The starting design was a 114-residue nanobody modelled against a phage integrase family protein from Actinomycetes, possibly a single domain of it. It lay along a target helix and reached into a neighbouring loop. All structures and outcomes described here were predicted by computation, and none was measured in an experiment.

Target sequence: MAQIFDLAERVGVRPVGNIRKLDSGEYRVRYRAKGGDMRRLPRTFATRPDADRALWKLAEDGRADVTRDDRLRALILLAAFASLRWGEVTALRRCDIDIANRTVRVRAAYVELANGQMILGPTKSRAGLRTVAIPEAIVPHLVAHLTRYTGDQDDALVFTGVKGGPLRRSGFNKLTRWKPVVEALGVPNLHFHDLRHTGNTLAADMGVSLRNLMARMGHDNERAALRYQHRSSSADRAIADGLNALVQAERERDGGDDDGAAESLVPVV

Starting nanobody sequence: QVQLQESGGGLVQAGGSLRLSCAASGSQQRQGSFGWYRQAPGKQREFVAISWMHMMVRAGSVKGRFTISRDNAKNTVYLQMNSLEPEDTAVYYCNVAGNTLHYWGQGTQVTVSA

Structure prediction before any mutation:
């Protein structure tokens, strides 16, 4: 649970610095220290990947200033907590998001062909056409994204590349710094498609019926859903509410200034 | 058709506090979100805080210093800003977002002197 929010927080964080190949063939790292001064690591590195790891570690240790690009934060949260496939999440339009009712409508998916062409098509099956409830905890992140990054038109894509077109997997990996981020979290073999598996496992542990899990996942194939079936059942909104409760309990156990309930004088019913 | 009126900006020394207010009028946003964003000169508008129903989220840079709250009876949201730093200098914008549309206020200047 906390790993998904940690991942979402870390995607798009970049140390302020540069790596230069020297005449020796080795690589020098410069970075902006906390407090504003440019500094140089006292050693050089044999390979660019080693230099990259050193620069990334400076950011992790709080020694280097960072820039934050939060363009893809909500994408991580939706993939995990709405159980969306890559093609489905990248095909979402503003009109598919219902903030008031905490739902996401899945109606289409992008497919990238071998030649690089992007094709928007229907979901693979009728079961893929679905509406999925989402936890309260991710709604503010989604609203912030829609406000900053999504066009105002009803048919605007929720998630785009920096040039405004459909987001490609390669662009996602570059923008998020996926490899270094998952390595820093101690899950170096984590792939994007594993995000929906995590959300599905949590839903199954709450006792969701096989039929409801299949509906949420967009599966016609009972076999694919059975690997999660050792649990009881509940409605899709109960799944989202249960996941939200787990998130809040983890935040309270970690004892923090973490986001949560807003201070309010009188709640609106 | 929502109109937003921000107030509470001004000049303050580092370490000081300000409280911003944003009153919404017009069509009610009973299930919408209230948010604060800011834009420093030469920078992109950035997220500061959002309140949705009984939830809030703050940007990491303001956790522990800023608090968003709302008074639903007055249709007003507040941003309490404590321990202000010169890096907090920006125009602060209130935002209300519903299902399909969002509305922005005119902004209020916050200036934090060293």
């Amino acid at each position: 649970m906390a790993q998904i929010f940690d991942l979402a927080e870390r995607v798009g964080v970049r140390p302020v610095g540069n790596i230069r190949k020297l005449d020796s063939g080795e690589y020098r790292v410069r970075y902006r220290a906390k407090g504003g001064d440019m500094r140089r690591l006292p050693r050089t590195f044999a390979t660019r990947p080693d230099a990259d790891r050193a620069l990334w570690k400076l950011a992790e240790d709080g020694r280097a200033d960072v820039t934050r690009d939060d363009r893809l934060r909500a994408l991580i949260l939706l993939a995990a907590f709405a159980s969306l496939r890559w093609g489905e999440v990248t095909a979402l339009r503003r009109c598919d998001i219902d903030i008031a009712n905490r739902t996401v409508r899945v109606r289409a998916a992008y497919v990238e062909l071998a030649n690089g062409q992007m094709i928007l098509g229907p979901t693979k099956s009728r079961a893929g056409l679905r509406t999925v409830a989402i936890p309260e905890a991710i709604v503010p992140h989604l609203v912030a994204h829609l406000t900053r990054y999504t066009g105002d038109q009803d048919d605007a894509l929720v998630f785009t590349g920096v040039k405004g077109g459909p987001l490609r997997r390669s662009g996602f990996n570059k923008l998020t710094r996926w490899k270094p981020v998952v390595e820093a979290l101690g899950v170096p073999n984590l792939h994007f498609h594993d995000l929906r598996h995590t959300g599905n496992t949590l839903a199954a542990d709450m006792g969701v019926s096989l039929r409801n899990l299949m509906a949420r996942m967009g599966h016609d194939n009972e076999r694919a859903a059975l690997r999660y079936q050792h649990r009881s059942s509940s409605a899709d909104r109960a799944i989202a509410d249960g996941l939200n409760a787990l998130v809040q309990a983890e935040r309270e156990r970690d004892g923090g200034d973490d986001d949560g309930a807003a201070e309010s004088l009188v709640p609106v019913v | 058709q929502v109109q937003l009126q921000e107030s509470g900006g001004g000049l303050v020394q580092a370490g000081g506090s300000l409280r911003l207010s944003c009153a919404a009028s017009g069509s009610q946003q009973r299930q919408g979100s209230f948010g604060w964003y800011r834009q420093a000169p030469g920078k992109q508008r950035e997220f500061v805080a959002i309140s949705w129903m009984h939830m809030m989220v703050r940007a990491g840079s303001v956790k522990g210093r800023f608090t968003i709250s709302r008074d639903n009876a007055k249709n007003t949201v507040y941003l309490q800003m404590n321990s202000l730093e010169p890096e907090d200098t920006a125009v602060y914008y209130c935002n209300v977002a519903g299902n399909t549309l969002h509305y922005w206020g005119q902004g209020t200047q916050v200036t934090v002197s060293a």

Residues are numbered sequentially along each chain, not by an antibody scheme. In CDR2, the binder's I50, W52, M55 and V57 covered the helical stretch from target E136 to V143, while its framework residues Y37, F47 and W104 rested farther along, against target A144, T147 and R148. In CDR3, N99 hydrogen-bonded to the backbone of target I99 in the loop. The binder's R58 and K63 met the target's acidic tail at D257 to D259.

The first mutant carried M53R in CDR2, and with it in place the target was predicted to be engaged better than by the starting design. The methionine had only grazed target V268, whereas the arginine hydrogen-bonded to the backbone of target A100. That bond may have outweighed both the nearby positive charge of target R102 and the loss of the binder's R58 hydrogen bonds to the tail. This mutant became the running best.

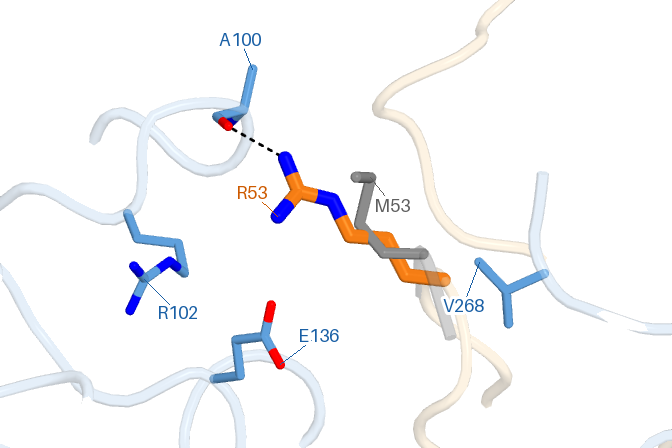
Binder substitution M53R, with the old side chain in gray, the new one in orange, and target A100, R102, E136 and V268 in blue. Each close-up shows one of several predicted models, with close polar atoms joined by dashes; the description keeps to bonds found in a majority of the models.

For T100N in CDR3, predicted binding strength was lower than for the running best. The threonine had lightly brushed target R94, D152 and D154, and the asparagine brushed only R94 and D154. Such faint contacts did little to explain the decline, and T100 was kept.

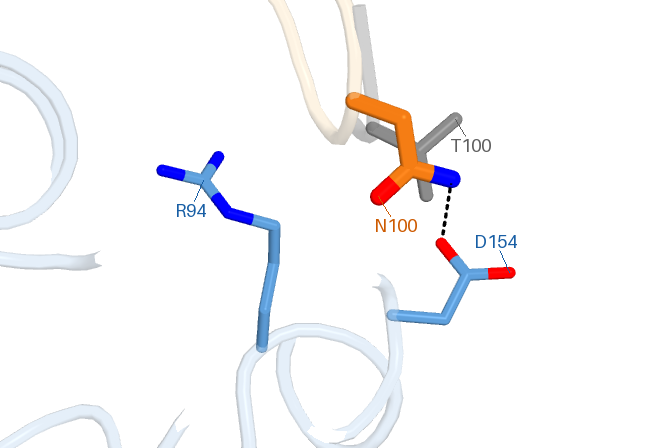
Binder substitution T100N beside target R94 and D154.

Once V57Y in CDR2 and H102N in CDR3 were introduced together, the nanobody became a tighter binder in the model. The tyrosine kept the valine's contacts with target P140 and H141 and extended to A144, whose small side chain leaves room for a ring. Position 102 stayed peripheral, exchanging slight contact with target R94 and D152 for slight contact with T147 and D152. Elsewhere, binder D71 met target V266. Fuller coverage of the helix was a plausible cause, although neither substitution was tried alone. Both were carried forward.

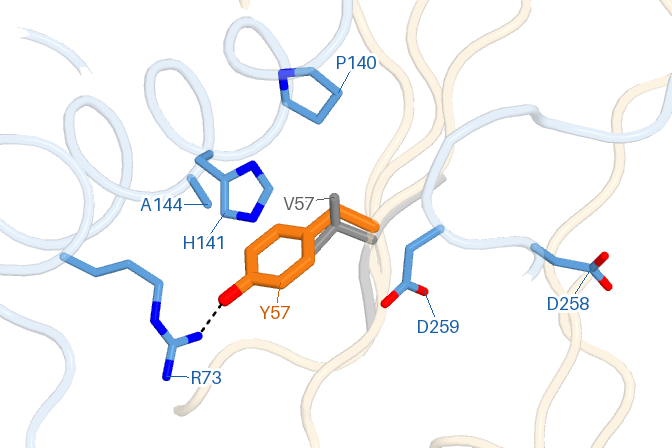
Binder substitution V57Y among target R73, P140, H141 and A144.

S33T in CDR1 was expected to weaken binding greatly. The serine had scarcely reached target V143, and the threonine, with its extra methyl group, sat against it. However, contacts disappeared elsewhere: the backbone hydrogen bond from binder H54 to target A262, and those of binder M55 with P140 and D71 with V266. The branched side chain may have disturbed the neighbouring loops, but the local contact did not account for so large a drop. S33 stayed.

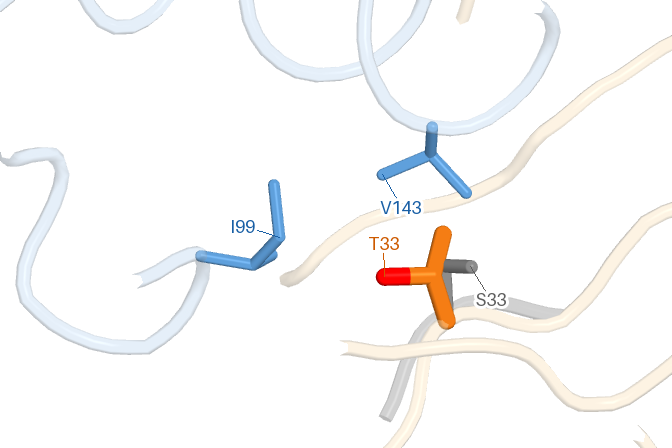
Binder substitution S33T near target I99 and V143.

The N99S mutant had a predicted affinity far below that of the running best, and no reliable binding arrangement emerged for it. The binder's asparagine had nestled against target D98 and I99, hydrogen-bonding to D98 and to the backbone of I99. Serine is shorter and lacks the amide that can both donate and accept hydrogen bonds, so it probably could not reproduce this fit. As a lone substitution, it gave direct evidence that N99 mattered.

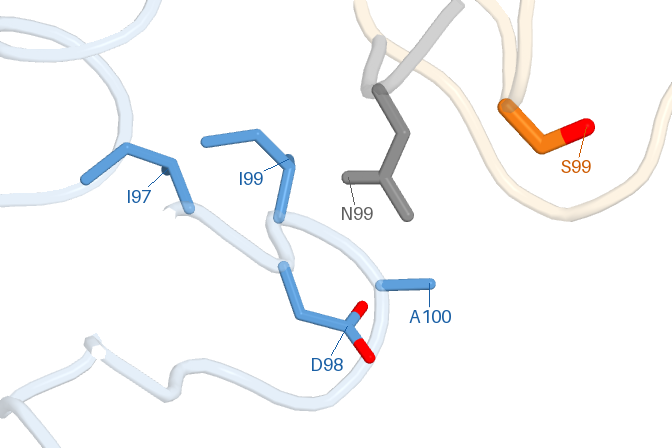
Binder substitution N99S, overlaid on the earlier design's pose, with target I97, D98, I99 and A100.

With R53L, H54L, M55N and N99K in place, the target was predicted to be engaged far worse than by the running best. The model could not place this mutant with confidence. The substitutions removed the side chains that bonded to the target loop at positions 53 and 99, altered the residue whose backbone paired with target A262, and put a short polar group where M55 had covered target E136, A137, P140 and G260. Losing N99 might have been enough, but the four effects could not be separated.

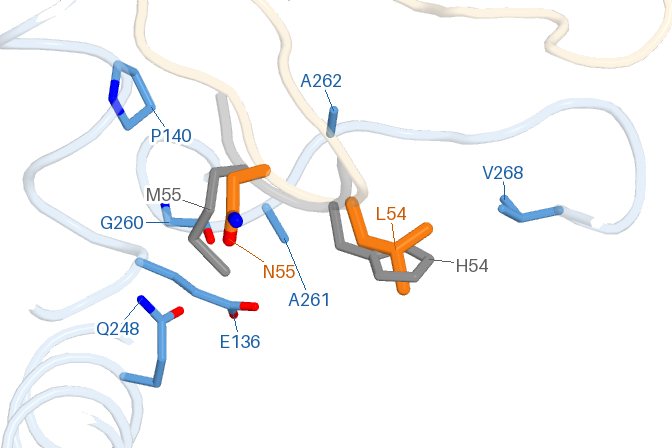
Binder substitutions M55N and H54L, overlaid on the earlier design's pose, with target E136, P140, G260 and A262.

Computed binding strength for the mutant combining M56V, Y57T, G98E and N99W was also far lower than for the running best, again without a dependable pose. Binder M56 had lain against target D258 and A262, Y57 had covered the helix, and G98 had just reached target R94 and I99. Smaller residues in CDR2 probably gave up surface, while glutamate and tryptophan may have crowded the approach of CDR3 to the loop. None of the four was retained.

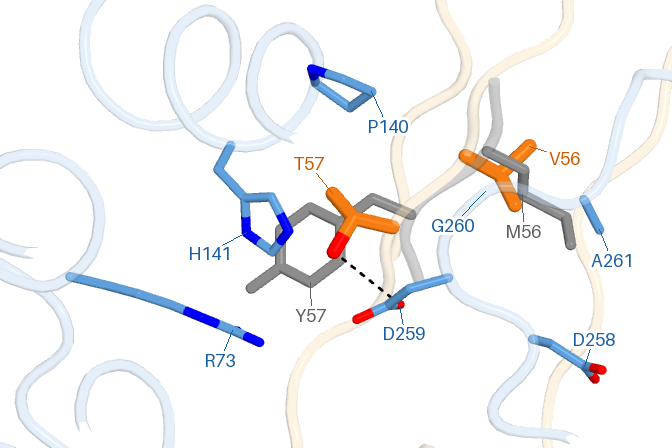
Binder substitutions M56V and Y57T with target P140, H141, D258 and D259.

Once M55Q was introduced, the nanobody became a weaker binder by prediction. The glutamine left the methionine's site on the helix, settling against target I99 and hydrogen-bonding to the backbones of I99 and A100. The whole binder shifted, and its Y37 lost contact with target R148, while H54 and M56 parted from A262. The new hydrogen bonds apparently did not repay the contacts given up, so M55 remained.

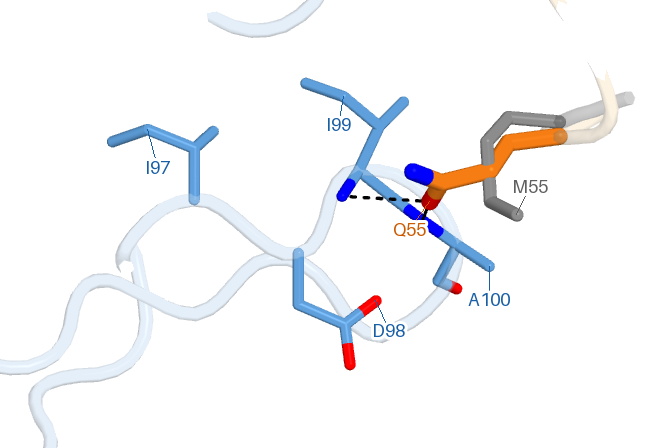
Binder substitution M55Q, with the old binder overlaid on the new pose, beside target I97, D98, I99 and A100.

Together, I50F, R53K, G98E and N99H were expected to weaken binding severely, and they yielded no trustworthy complex. Binder I50 had fitted against target P140 and V143, where a phenyl ring might have been too bulky. Lysine kept the charge of R53 but not its hydrogen-bonding geometry, and the glycine and asparagine facing the target loop were again replaced. Blame could not be assigned to any single change, and the set was discarded.

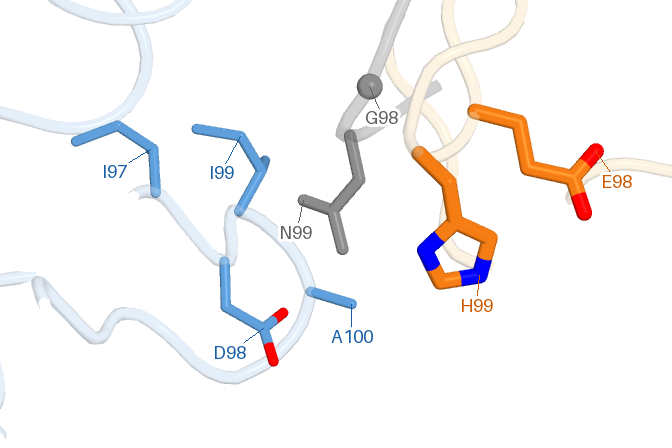
Binder substitutions N99H and G98E, overlaid on the earlier design's pose, with target I97, D98, I99 and A100.

For N95H, at the base of CDR3, predicted affinity fell sharply relative to the running best. The asparagine had made only glancing contact with target T147, yet the histidine mutant could not be positioned reliably. The contacts did not explain this, though a larger ring might have upset the support for CDR3. N95 was kept.

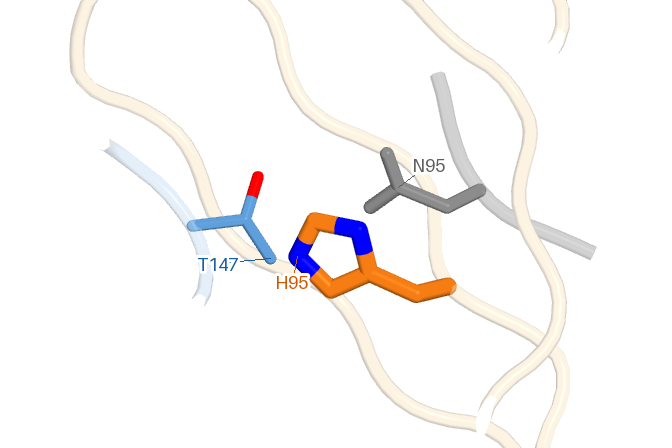
Binder substitution N95H next to target T147.

With M55I and N99R in place, the model engaged the target less well than the running best did. The binder adopted a different pose, with I55 against target I99 and A100 instead of the helix. R99 abandoned the loop, hydrogen-bonding to target T147 and R148 and forming a salt bridge with D152. These attractive-looking interactions belonged to a less favourable arrangement overall, and neither substitution was carried forward.

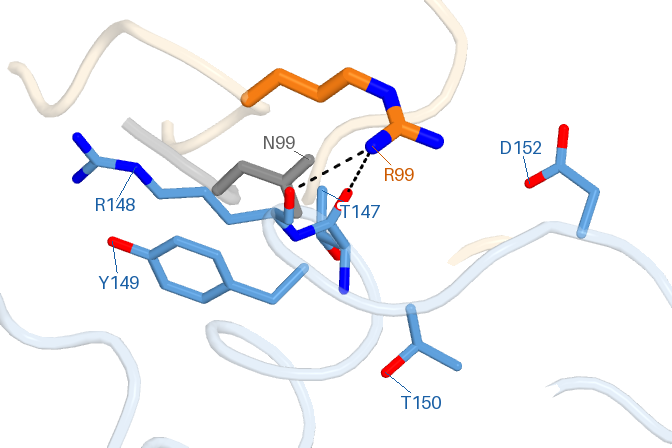
Binder substitution N99R, with the old binder overlaid on the new pose, near target T147, R148 and D152.

Binding strength for the Y57W and N99H mutant was predicted to be lower than for the running best. The tryptophan preserved the tyrosine's helix contacts and added target R73. The histidine bonded to target R94 and the backbone of I97 in place of D98 and I99, and binder D71 lost target V266. Given the result for N99S, the altered loop bonds were the likelier cause, but the tryptophan's own effect remained unknown. Both were set aside.

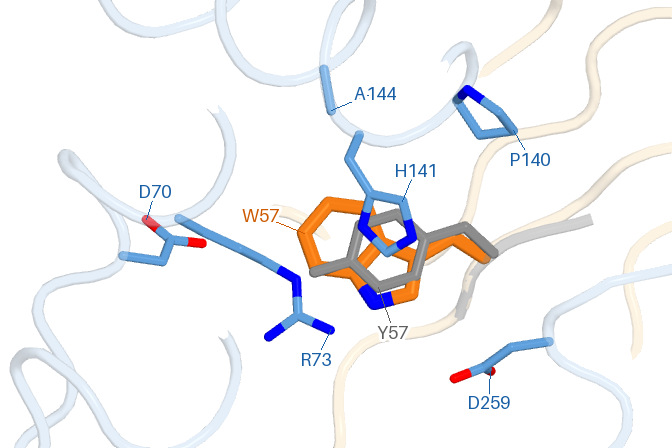
Binder substitution Y57W among target R73, P140, H141 and A144.

Once G32T, S33P, W52Y and A97F were introduced, the nanobody became a tighter binder in the model. Position 32 made no consistent target contact before or after, while proline at 33 sat against target V143. Y52 kept the tryptophan's contacts with target E136 and V139, released I99 and R102, and lay against P140. Whereas A97 had only skimmed target V143 and T147, F97 pressed against I99, V143 and L146, a hydrophobic patch well suited to a phenyl ring.

Elsewhere, binder R53 exchanged its bond to target A100 for contact with E136, K63 formed a salt bridge with target E9, and N102 hydrogen-bonded to T147. Binder H54 lost its bond to A262, and M55 lost P140. Better filling of the hydrophobic patch probably helped, though no substitution was isolated. Since T33 had also reached V143, that contact alone was no guarantee of improvement. All four entered the running best.

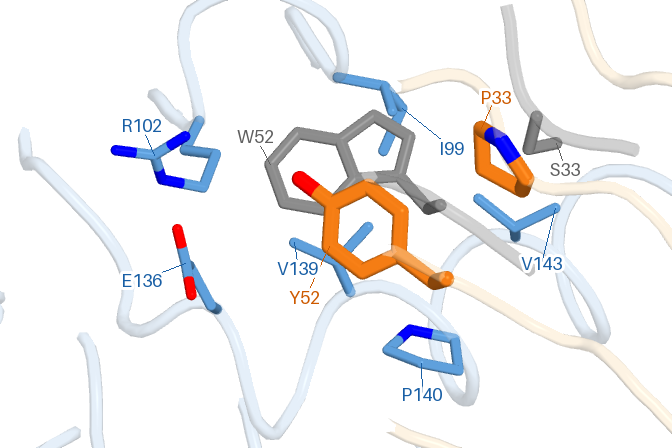
Binder substitutions W52Y and S33P with target I99, E136, V139, P140 and V143.

M55Y was expected to leave binding about as it was. The tyrosine retained the methionine's contacts with target E136 and A137, though not with Q248. Unlike glutamine in the earlier background, it stayed on the helix, suggesting that a large, mostly nonpolar side chain suited this site. With no gain, M55 was kept.

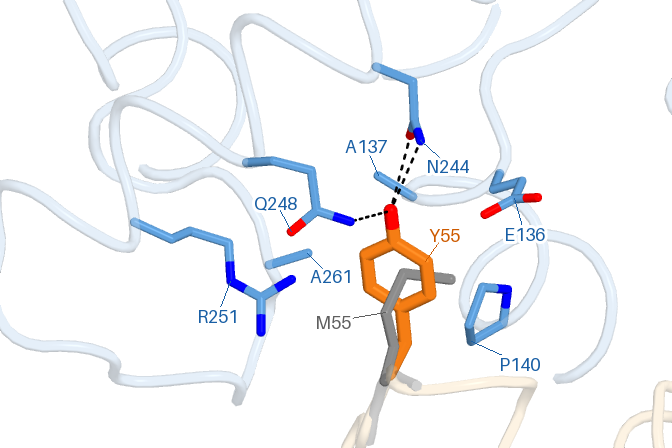
Binder substitution M55Y near target E136, A137 and Q248.

For M56T, predicted affinity roughly matched that of the running best. The methionine had by now only a tenuous contact with target D257. The threonine hydrogen-bonded to the backbone of target D258, but the salt bridge from binder K63 to target E9 was lost. These changes may have cancelled, or both may have mattered little. M56 stayed.

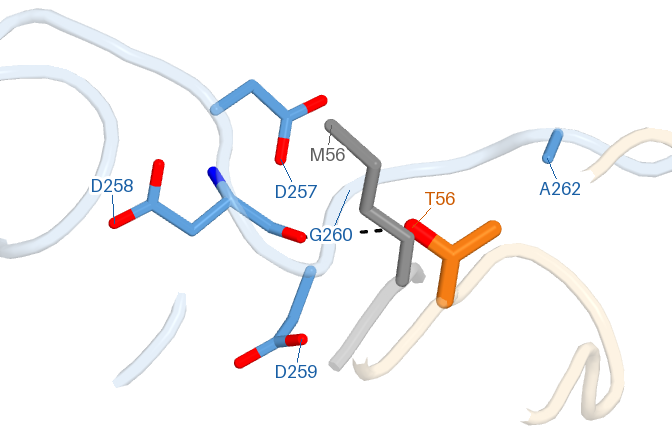
Binder substitution M56T beside target D257, D258 and D259.

The best design overall therefore carried G32T, S33P, W52Y, M53R, V57Y, A97F and H102N. It was predicted to bind far better than the starting design, with a confidently modelled interface in which binder R53 formed a salt bridge with target E136.

Final nanobody sequence: QVQLQESGGGLVQAGGSLRLSCAASGSQQRQTPFGWYRQAPGKQREFVAISYRHMMYRAGSVKGRFTISRDNAKNTVYLQMNSLEPEDTAVYYCNVFGNTLNYWGQGTQVTVSA

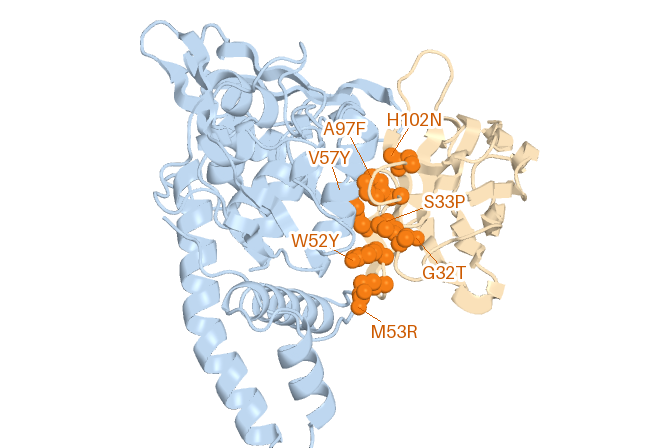
The final complex, with the target in pale blue, the binder in pale orange, and side chains that differ from the start as orange spheres.

For this target, the predictions favoured a binder that covered the helix from E136 to R148 with nonpolar and aromatic side chains. These were I50, Y52 and Y57 around target P140, P33 and F97 at the patch around V143, methionine or tyrosine at 55, and the framework's Y37, F47 and W104 farther along. Polar contacts bordered this surface, with binder R53 near target E136, N102 at T147 and, above all, N99 bonded to the loop at D98 to A100. Every mutant that replaced N99 fared worse. The predictions also argued against T33, Q55, H95 and N100 in the binder, and against pursuing new hydrogen bonds at the price of a shifted pose. Contacts with the target's acidic tail came and went, and appeared less worth preserving than those with the helix and loop.